Shaping a minibinder against a bacterial four-helix bundle

Our target was a bacterial four-helix bundle protein, with this sequence: MKEYTKRRNINRGYMKLEVWQDAMELFKLTSGIMCGTPNVDFRLRGQILGSAQSIASNIAEGYCRRSINEYLYFLNVALGSSGEVMTRVIGVKLIGQLREKDFESFDELHYKVENKLLALVKSLQAKRSDAV

We began from a helical minibinder of 94 residues: SDDDEFREDVKDALADMVELDRLHAKAAIRIVREAKDSGDEEAASSIVRDFRKNFKRVQRRFESLADPGGIDADDLLDELRDLYDDFEDDVDDL

Here is the predicted structure of the unmutated complex.
Amino acid sequence: MKEYTKRRNINRGYMKLEVWQDAMELFKLTSGIMCGTPNVDFRLRGQILGSAQSIASNIAEGYCRRSINEYLYFLNVALGSSGEVMTRVIGVKLIGQLREKDFESFDELHYKVENKLLALVKSLQAKRSDAV
Amino acid sequence: SDDDEFREDVKDALADMVELDRLHAKAAIRIVREAKDSGDEEAASSIVRDFRKNFKRVQRRFESLADPGGIDADDLLDELRDLYDDFEDDVDDL
């Protein structure tokens, strides 16, 4: 089990819950794919990297905020970036510029990240409503 | 205390952000080099420009997270600056 710190994250447990780690692994996987696919347009590769980085970056920033409203804002930005990177990777696949094995690996990990993001958003929304 | 634990969690998250930017920089420069080798200077310039904008955004995020909490992130800010200086050196060598 991978831990980023010896202490528990008393806000959300992000260091022990997998969404941040999976987003970092998704970026590493996406980087490897985009650096190894010679037929994909260079600008599109750069845009895909930026979108993948934005998922992890916005989760990290949201984690560091003290307000549930700010946390939700950054997680929703991460969800938007998740949709953007998937759309562009699908586009690369549809024009035959991505190996089926690489798409399968990306799709599987992206699915885990997006579902964990949605679950975290739902959990925070429930806590915000209960605090009324 | 809860405040001490929160400060350490923020510091750990800032360190993860530096590592993410380091990984991004390595991938970006590989693609820039390939674009230049292929003669696609416009793509190379676009990728470099986008990464430079990313530095300004990350630096602002560092300051916004560290300063209000009194978090000592000077070493991490130095790491961030060093990785962007290395990126600029790599671009100049291409």
């Amino acid at each position: 089990m991978k831990e980023y710190t010896k202490r528990r994250n008393i806000n959300r447990g992000y260091m022990k819950l997998e969404v941040w780690q999976d987003a970092m692994e998704l970026f590493k996987l996406t980087s490897g794919i985009m650096c190894g696919t010679p037929n994909v347009d260079f600008r599109l590769r750069g845009q895909i990297l930026g979108s993948a980085q934005s998922i992890a970056s916005n989760i990290a920033e949201g984690y560091c905020r003290r307000s549930i409203n700010e946390y939700l804002y950054f997680l929703n930005v991460a969800l938007g970036s998740s949709g953007e990177v998937m759309t562009r990777v699908i586009g690369v696949k549809l024009i035959g510029q991505l190996r089926e094995k690489d798409f399968e690996s990306f799709d599987e990990l992206h699915y885990k990240v997006e579902n964990k993001l949605l679950a975290l958003v739902k959990s925070l929304q429930a806590k915000r409503s209960d605090a009324v | 205390s809860d405040d001490d634990e929160f400060r350490e969690d923020v510091k750990d998250a800032l360190a993860d952000m530096v590592e993410l930017d380091r990984l991004h920089a390595k991938a970006a420069i590989r693609i820039v080099r390939e674009a230049k080798d292929s003669g696609d200077e416009e793509a190379a310039s676009s990728i470099v420009r986008d990464f430079r904008k990313n530095f300004k955004r990350v630096q602002r995020r560092f300051e916004s997270l560290a300063d209000p909490g009194g978090i000592d992130a000077d070493d991490l800010l130095d790491e961030l600056r060093d990785l962007y200086d290395d990126f600029e050196d790599d671009v100049d060598d291409l």

The site ran along the target's helices, from F42 and R45 at one end, through a largely hydrophobic middle around F27 and L49, to Y63, C64 and the loop arginines R65 and R66. The binder laid its first helix along this surface, supported by its second. Every structure and binding outcome here was computed rather than measured. Each mutant was built on, and compared with, the best design so far, the incumbent.

1. The predicted effect of H24L, S38M and S46D was that binding got much weaker. Binder H24 had rested against target F27 and Q53, binder S38 against target F42, and binder S46 against target R43. The mutant could not be placed reliably, so its new contacts were unknown. Losing the histidine ring or crowding F42 with methionine may have contributed.

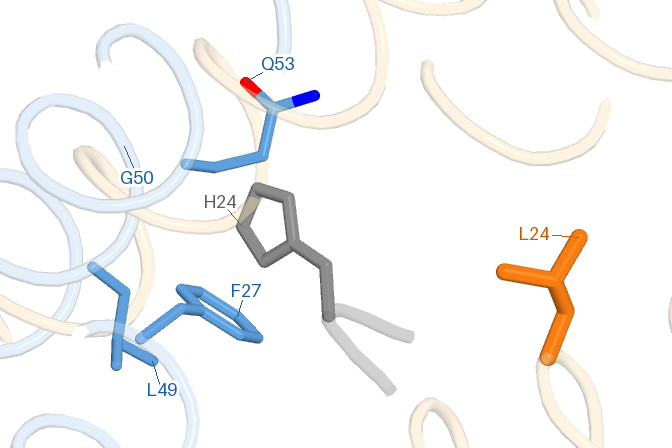
H24L overlaid on the earlier pose near target F27, L49 and Q53, with the old side chain gray, the new one orange and target residues blue. Dashes in these pictures mark polar contacts in a single prediction; some don't hold up in repeat predictions, and the text doesn't count them.

2. Relative to the incumbent, the mutant with D3E, E8G and D9F was predicted to bind better. On the binder's first helix, D3 had only grazed target R66, whereas the longer E3 formed a salt bridge with it. F9 gave up the aspartate's hydrogen bond to target Y63 and lay against target R12, whose flat guanidinium group can suit an aromatic ring. Position 8 made no lasting contact either way. The salt bridge and ring packing plausibly helped, and all three replacements were carried forward.

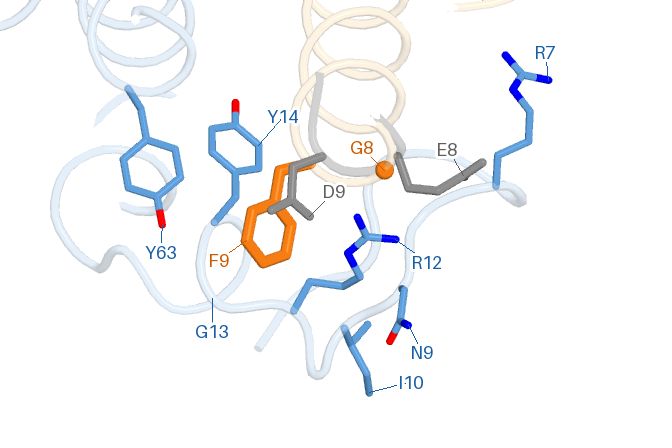
D9F and E8G, with target R7, R12, Y14 and Y63.

3. The mutant with E3D, A27E and L76F was predicted to bind far less strongly than the incumbent, and its position was uncertain. Shortening binder E3 risked the bridge to target R66. Binder A27 had sat against target L49, a greasy neighbor poorly suited to a charged glutamate. Binder L76, on the third helix, had no regular contact with the target.

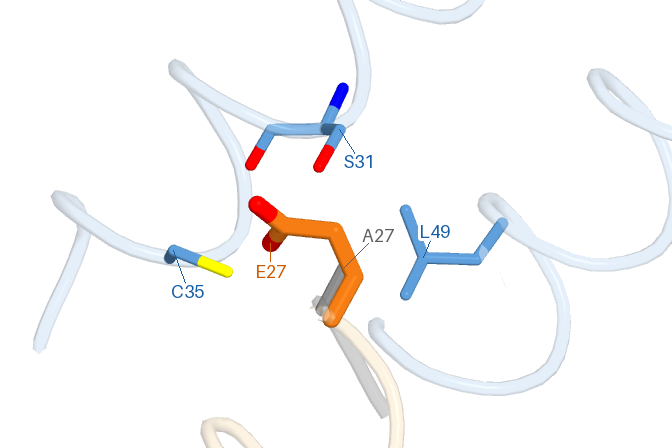
A27E overlaid on the earlier pose, with target S31, C35 and L49.

4. After R57Q and R61Y, predicted binding was worse than the incumbent's. Binder R61, on the second helix, had hydrogen-bonded to target S57 and N58 and formed a salt bridge with target E61. Tyrosine kept only the packing against E61, while binder position 57 lost its faint touch on target Q53. The missing charge pair and hydrogen bonds offered the likeliest explanation.

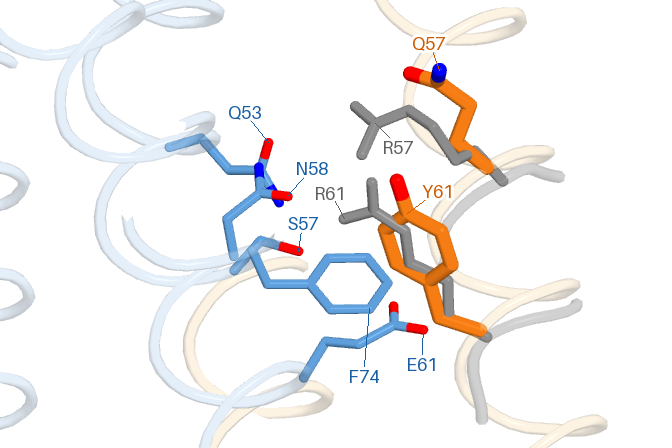
R61Y and R57Q, with target Q53, S57, N58 and E61.

5. For F9Q, D40S and S64R, the computed verdict was a badly impaired binder, with no dependable pose. Glutamine removed the binder ring lying on target R12. Binder S64 had hydrogen-bonded to target R65, so an arginine there might have met repulsion. Binder D40, in a loop touching target F42, had been near the like-charged target D41, but any relief from neutralizing it did not rescue the mutant.

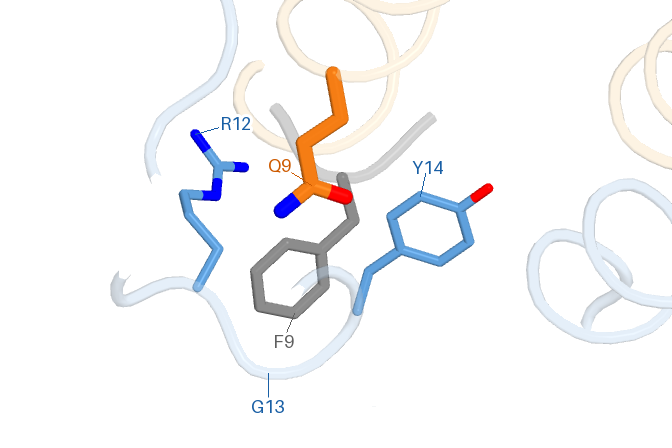
F9Q overlaid on the earlier pose, with target R12, G13 and Y14.

6. According to the prediction, F9I, E42D and N54F made the binder much worse at holding the target. Binder I9 contacted target Y63 in place of R12, and binder A27 slipped off target L49. Binder positions 42 and 54 only skimmed the target before and after, so the new phenylalanine added exposed hydrophobic surface for little return. These modest shifts did not fully explain so large a drop.

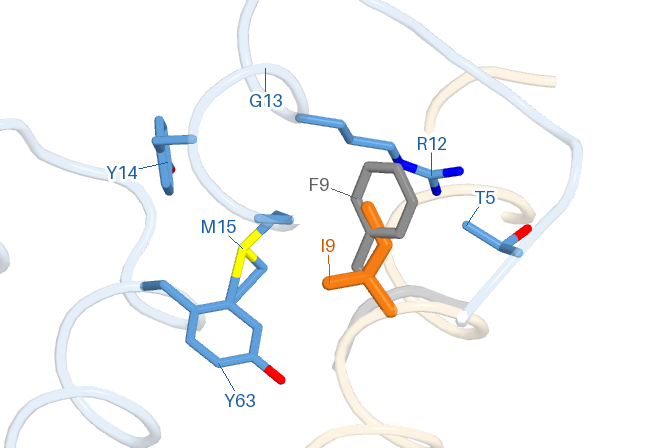
F9I, with target R12, Y14, M15 and Y63.

7. The expected effect of L20Y and D40T was far weaker binding. Binder L20 had nestled centrally among target M24, F27, Q53, A56 and S57. No trustworthy complex emerged, but a larger, hydroxyl-bearing ring may not have fitted that hollow. The threonine also altered the binder loop beside target F42, so the blame could not be assigned.

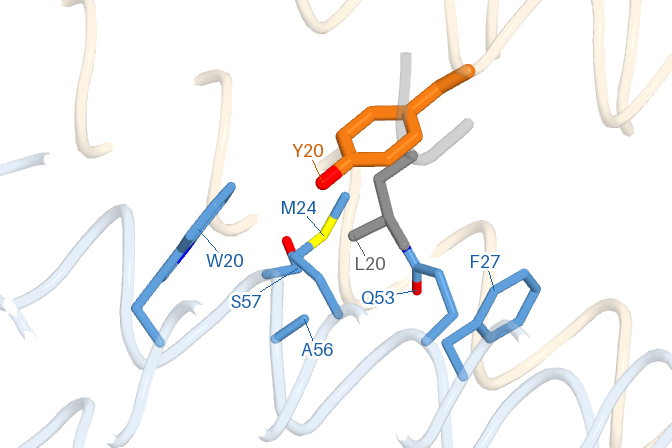
L20Y overlaid on the earlier pose, with target M24, F27, Q53, A56 and S57.

8. Compared with the incumbent, the mutant with E3Q, F9L and E42R was predicted to bind worse. Binder Q3, similar in size to glutamate but neutral, lost the bridge to target R66, suggesting that charge mattered there. Binder L9 met target Y63 instead of R12, as isoleucine had. Binder position 42, now positive, no longer brushed target R43.

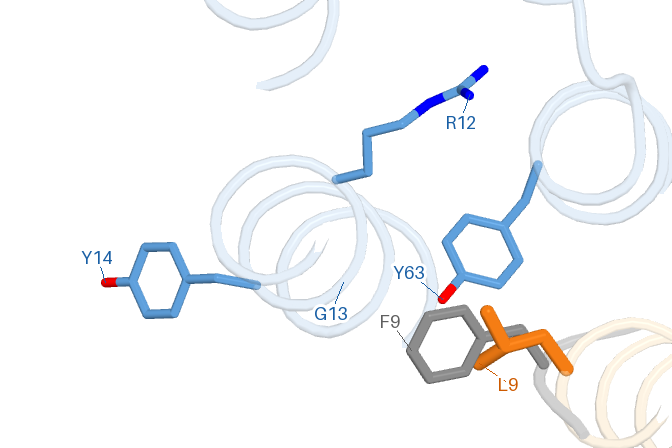
F9L, with target R12, Y14 and Y63.

9. The F6W and H24Y mutant was expected to bind much less strongly than the incumbent. Binder F6 had packed against target C64 and R66, and binder H24 against target F27, L49 and Q53. Both replacements enlarged rings already in contact, so crowding was a reasonable guess, though the mutant never settled into a pose that could confirm it.

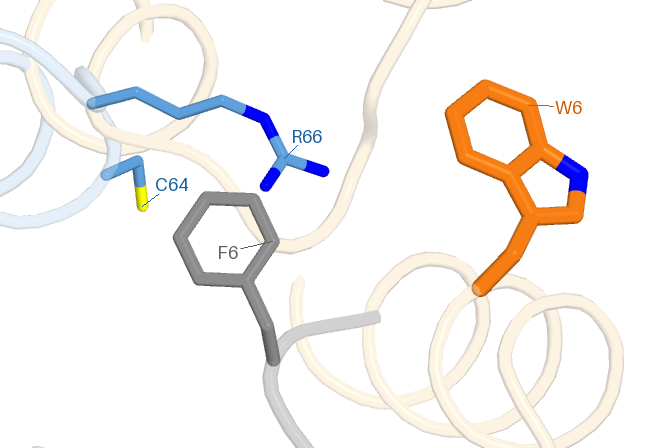
F6W overlaid on the earlier pose, with target C64 and R66.

10. After D16G and R30D, modelled binding was on par with the incumbent's, and the incumbent stayed. Binder D16 had paired with target R8 and leaned on W20; glycine merely grazed target W20 and M24. Binder R30 had packed on target C35, which aspartate scarcely reached. Apparently these contacts contributed little, so even a salt bridge could be dispensable.

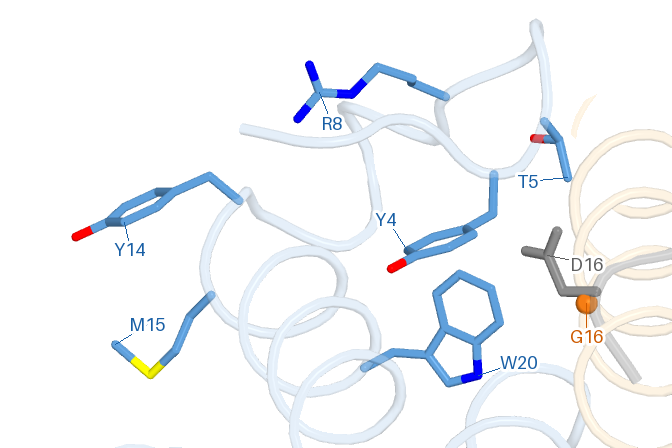
D16G, with target R8, Y14 and W20.

11. For G8A and A43G, the predicted verdict was a severely impaired binder, without a credible placement. Binder G8 had made no persistent target contact, while binder A43 had touched target F42 from the second helix. Glycine there removed a methyl group and may have loosened the helix, although an indirect effect of A8 could not be excluded.

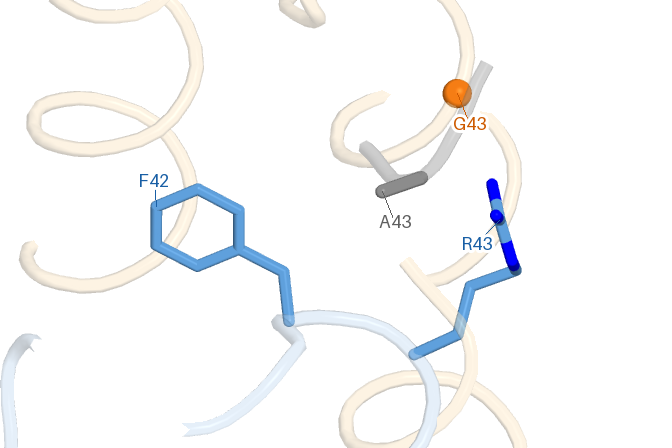
A43G overlaid on the earlier pose, with target F42 and R43.

12. By the prediction, E3I, I31V and S46Q left the binder far worse at holding the target. Binder I31 had spanned target C35, F42, R45 and L49; valine, one carbon smaller, kept only F42 and R45. Binder I3 lost the bridge to target R66, and binder Q46 lost touch with target R43. With contacts thinning at both ends, the cost may well have been shared.

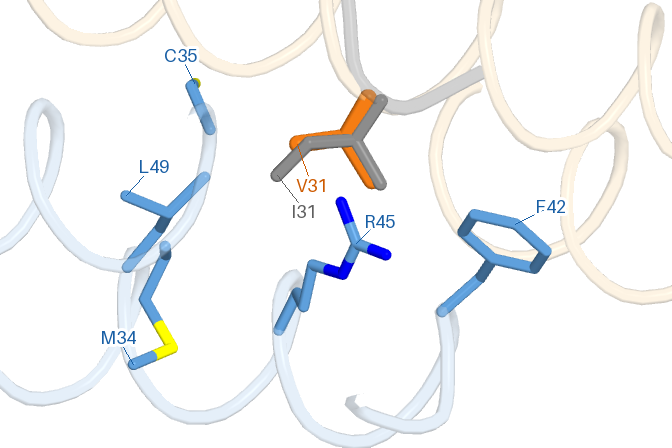
I31V, with target C35, F42, R45 and L49.

13. The predicted result of F9R and A13Y was much weaker binding. Binder R9 left target R12 and hydrogen-bonded to N11. Binder A13 had hardly reached target C64, whereas tyrosine pressed on target A60, E61 and C64. Yet binder F6, L20 and L23 lost contact with target C64, A56 and K28, respectively. The bulky ring may have propped the helix away, or the arginine may have shifted it.

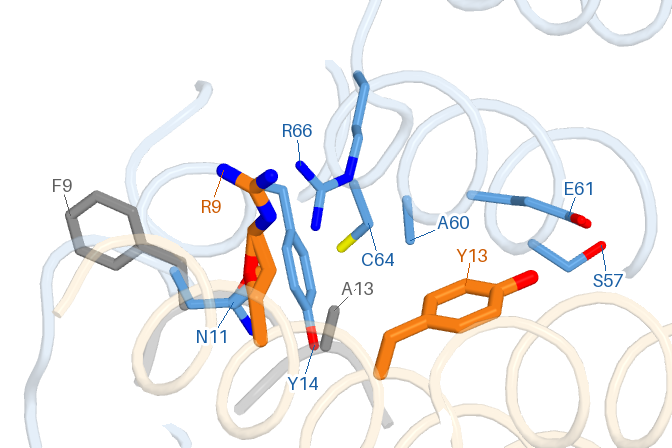
A13Y and F9R, with target N11, A60, E61 and C64.

14. Relative to the incumbent, the A13V and D21M mutant was expected to bind better. Binder V13 packed on target A60 and C64, filling space that alanine had left. Binder D21 had by then only skimmed target Q53, while the longer, uncharged methionine lay against it. Binder M17 also regained contact with target A60. Modest hydrophobic additions seemed to suit this face, and both were kept in the new incumbent.

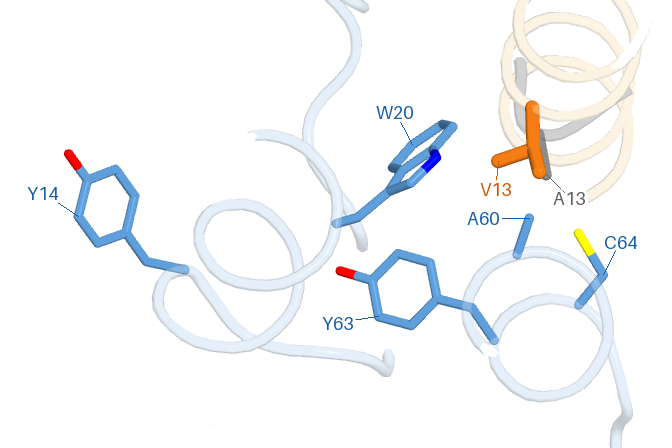
A13V, with target A60, Y63 and C64.

15. The D12Y and I47M mutant was computed to bind far less strongly than this incumbent. Binder D12 had no stable target contact, while binder I47 had packed against target F42. Trading branched isoleucine for flexible methionine might have spoiled that fit, but with the pose unresolved, the contacts could not settle the cause.

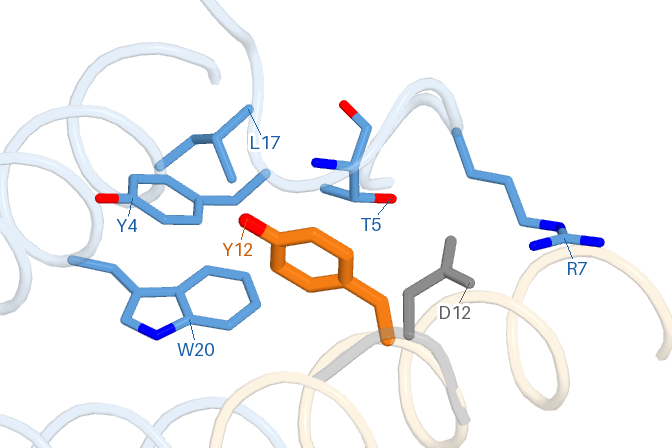
D12Y overlaid on the earlier pose, with target Y4, R7 and W20.

16. Following F6E, R30L and I47F, predicted binding was much worse than the incumbent's, and no convincing complex formed. Binder F6 had rested on target R66; glutamate offered a complementary charge but removed the ring. Binder R30, beside target C35, had tolerated change in mutant 10. That turned suspicion toward F6E, or toward the bulkier F47 at the binder's contact with target F42.

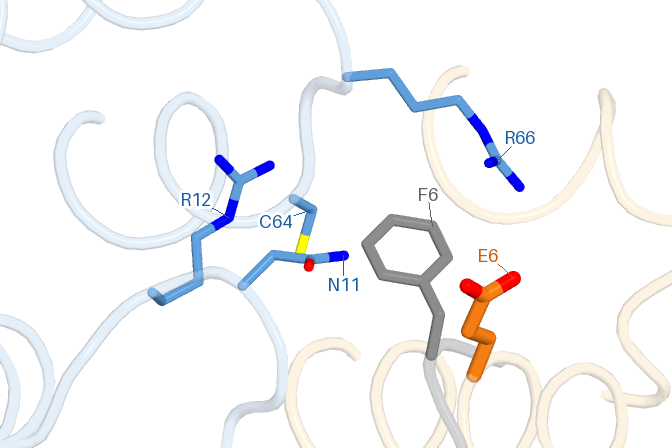
F6E overlaid on the earlier pose, with target R12, C64 and R66.

17. For E5A, F6L and H24F, the modelled verdict was a heavily impaired binder. Binder position 5 stayed off the interface, and L6 still touched target R66. Binder F24 kept histidine's packing on target F27, L49 and Q53 and added G50, but lost the hydrogen bond to Q53. That polar link, or the ring at position 6, may have mattered more than the extra packing.

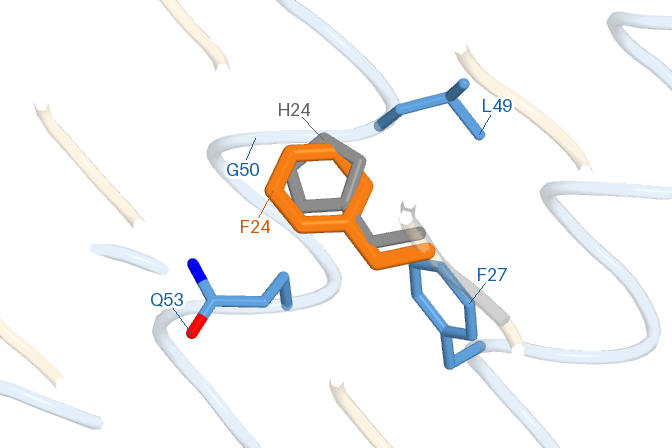
H24F, with target F27, L49, G50 and Q53.

The best design overall was mutant 14, carrying D3E, E8G, D9F, A13V and D21M. It had a confidently modelled interface and was predicted to bind far better than the starting design. Its sequence was: SDEDEFRGFVKDVLADMVELMRLHAKAAIRIVREAKDSGDEEAASSIVRDFRKNFKRVQRRFESLADPGGIDADDLLDELRDLYDDFEDDVDDL

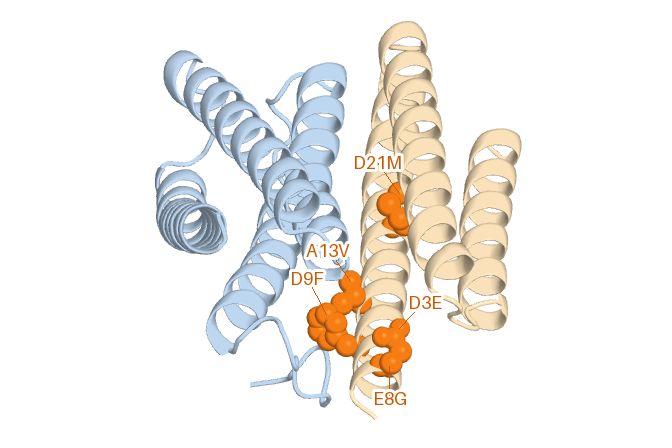
The final complex, with the target pale blue, the binder pale orange and side chains differing from the start as orange spheres.

So what did this target want? Replacements always came in groups, so each preference was an inference. In the middle, the predictions favored binder L20 in the hollow beside target F27, a small A27 against target L49, and H24 both packing and hydrogen-bonding to target Q53. Moderate hydrophobic side chains suited binder positions 13 and 21, with valine against target A60 and C64 and methionine against target Q53. Around target F42, they favored retaining binder I31, A43 and I47.

At the other end, they favored binder E3 opposite target R66, binder R61 opposite target E61, and phenylalanines at binder positions 6 and 9, which finally rested on target R66 and Y63. Binder positions 16 and 30 looked forgiving. The predictions argued against tyrosine at binder positions 13, 20 or 24, charge against target L49, trimming the side chains around target F42, and giving up the charge pairs with target R66 and E61.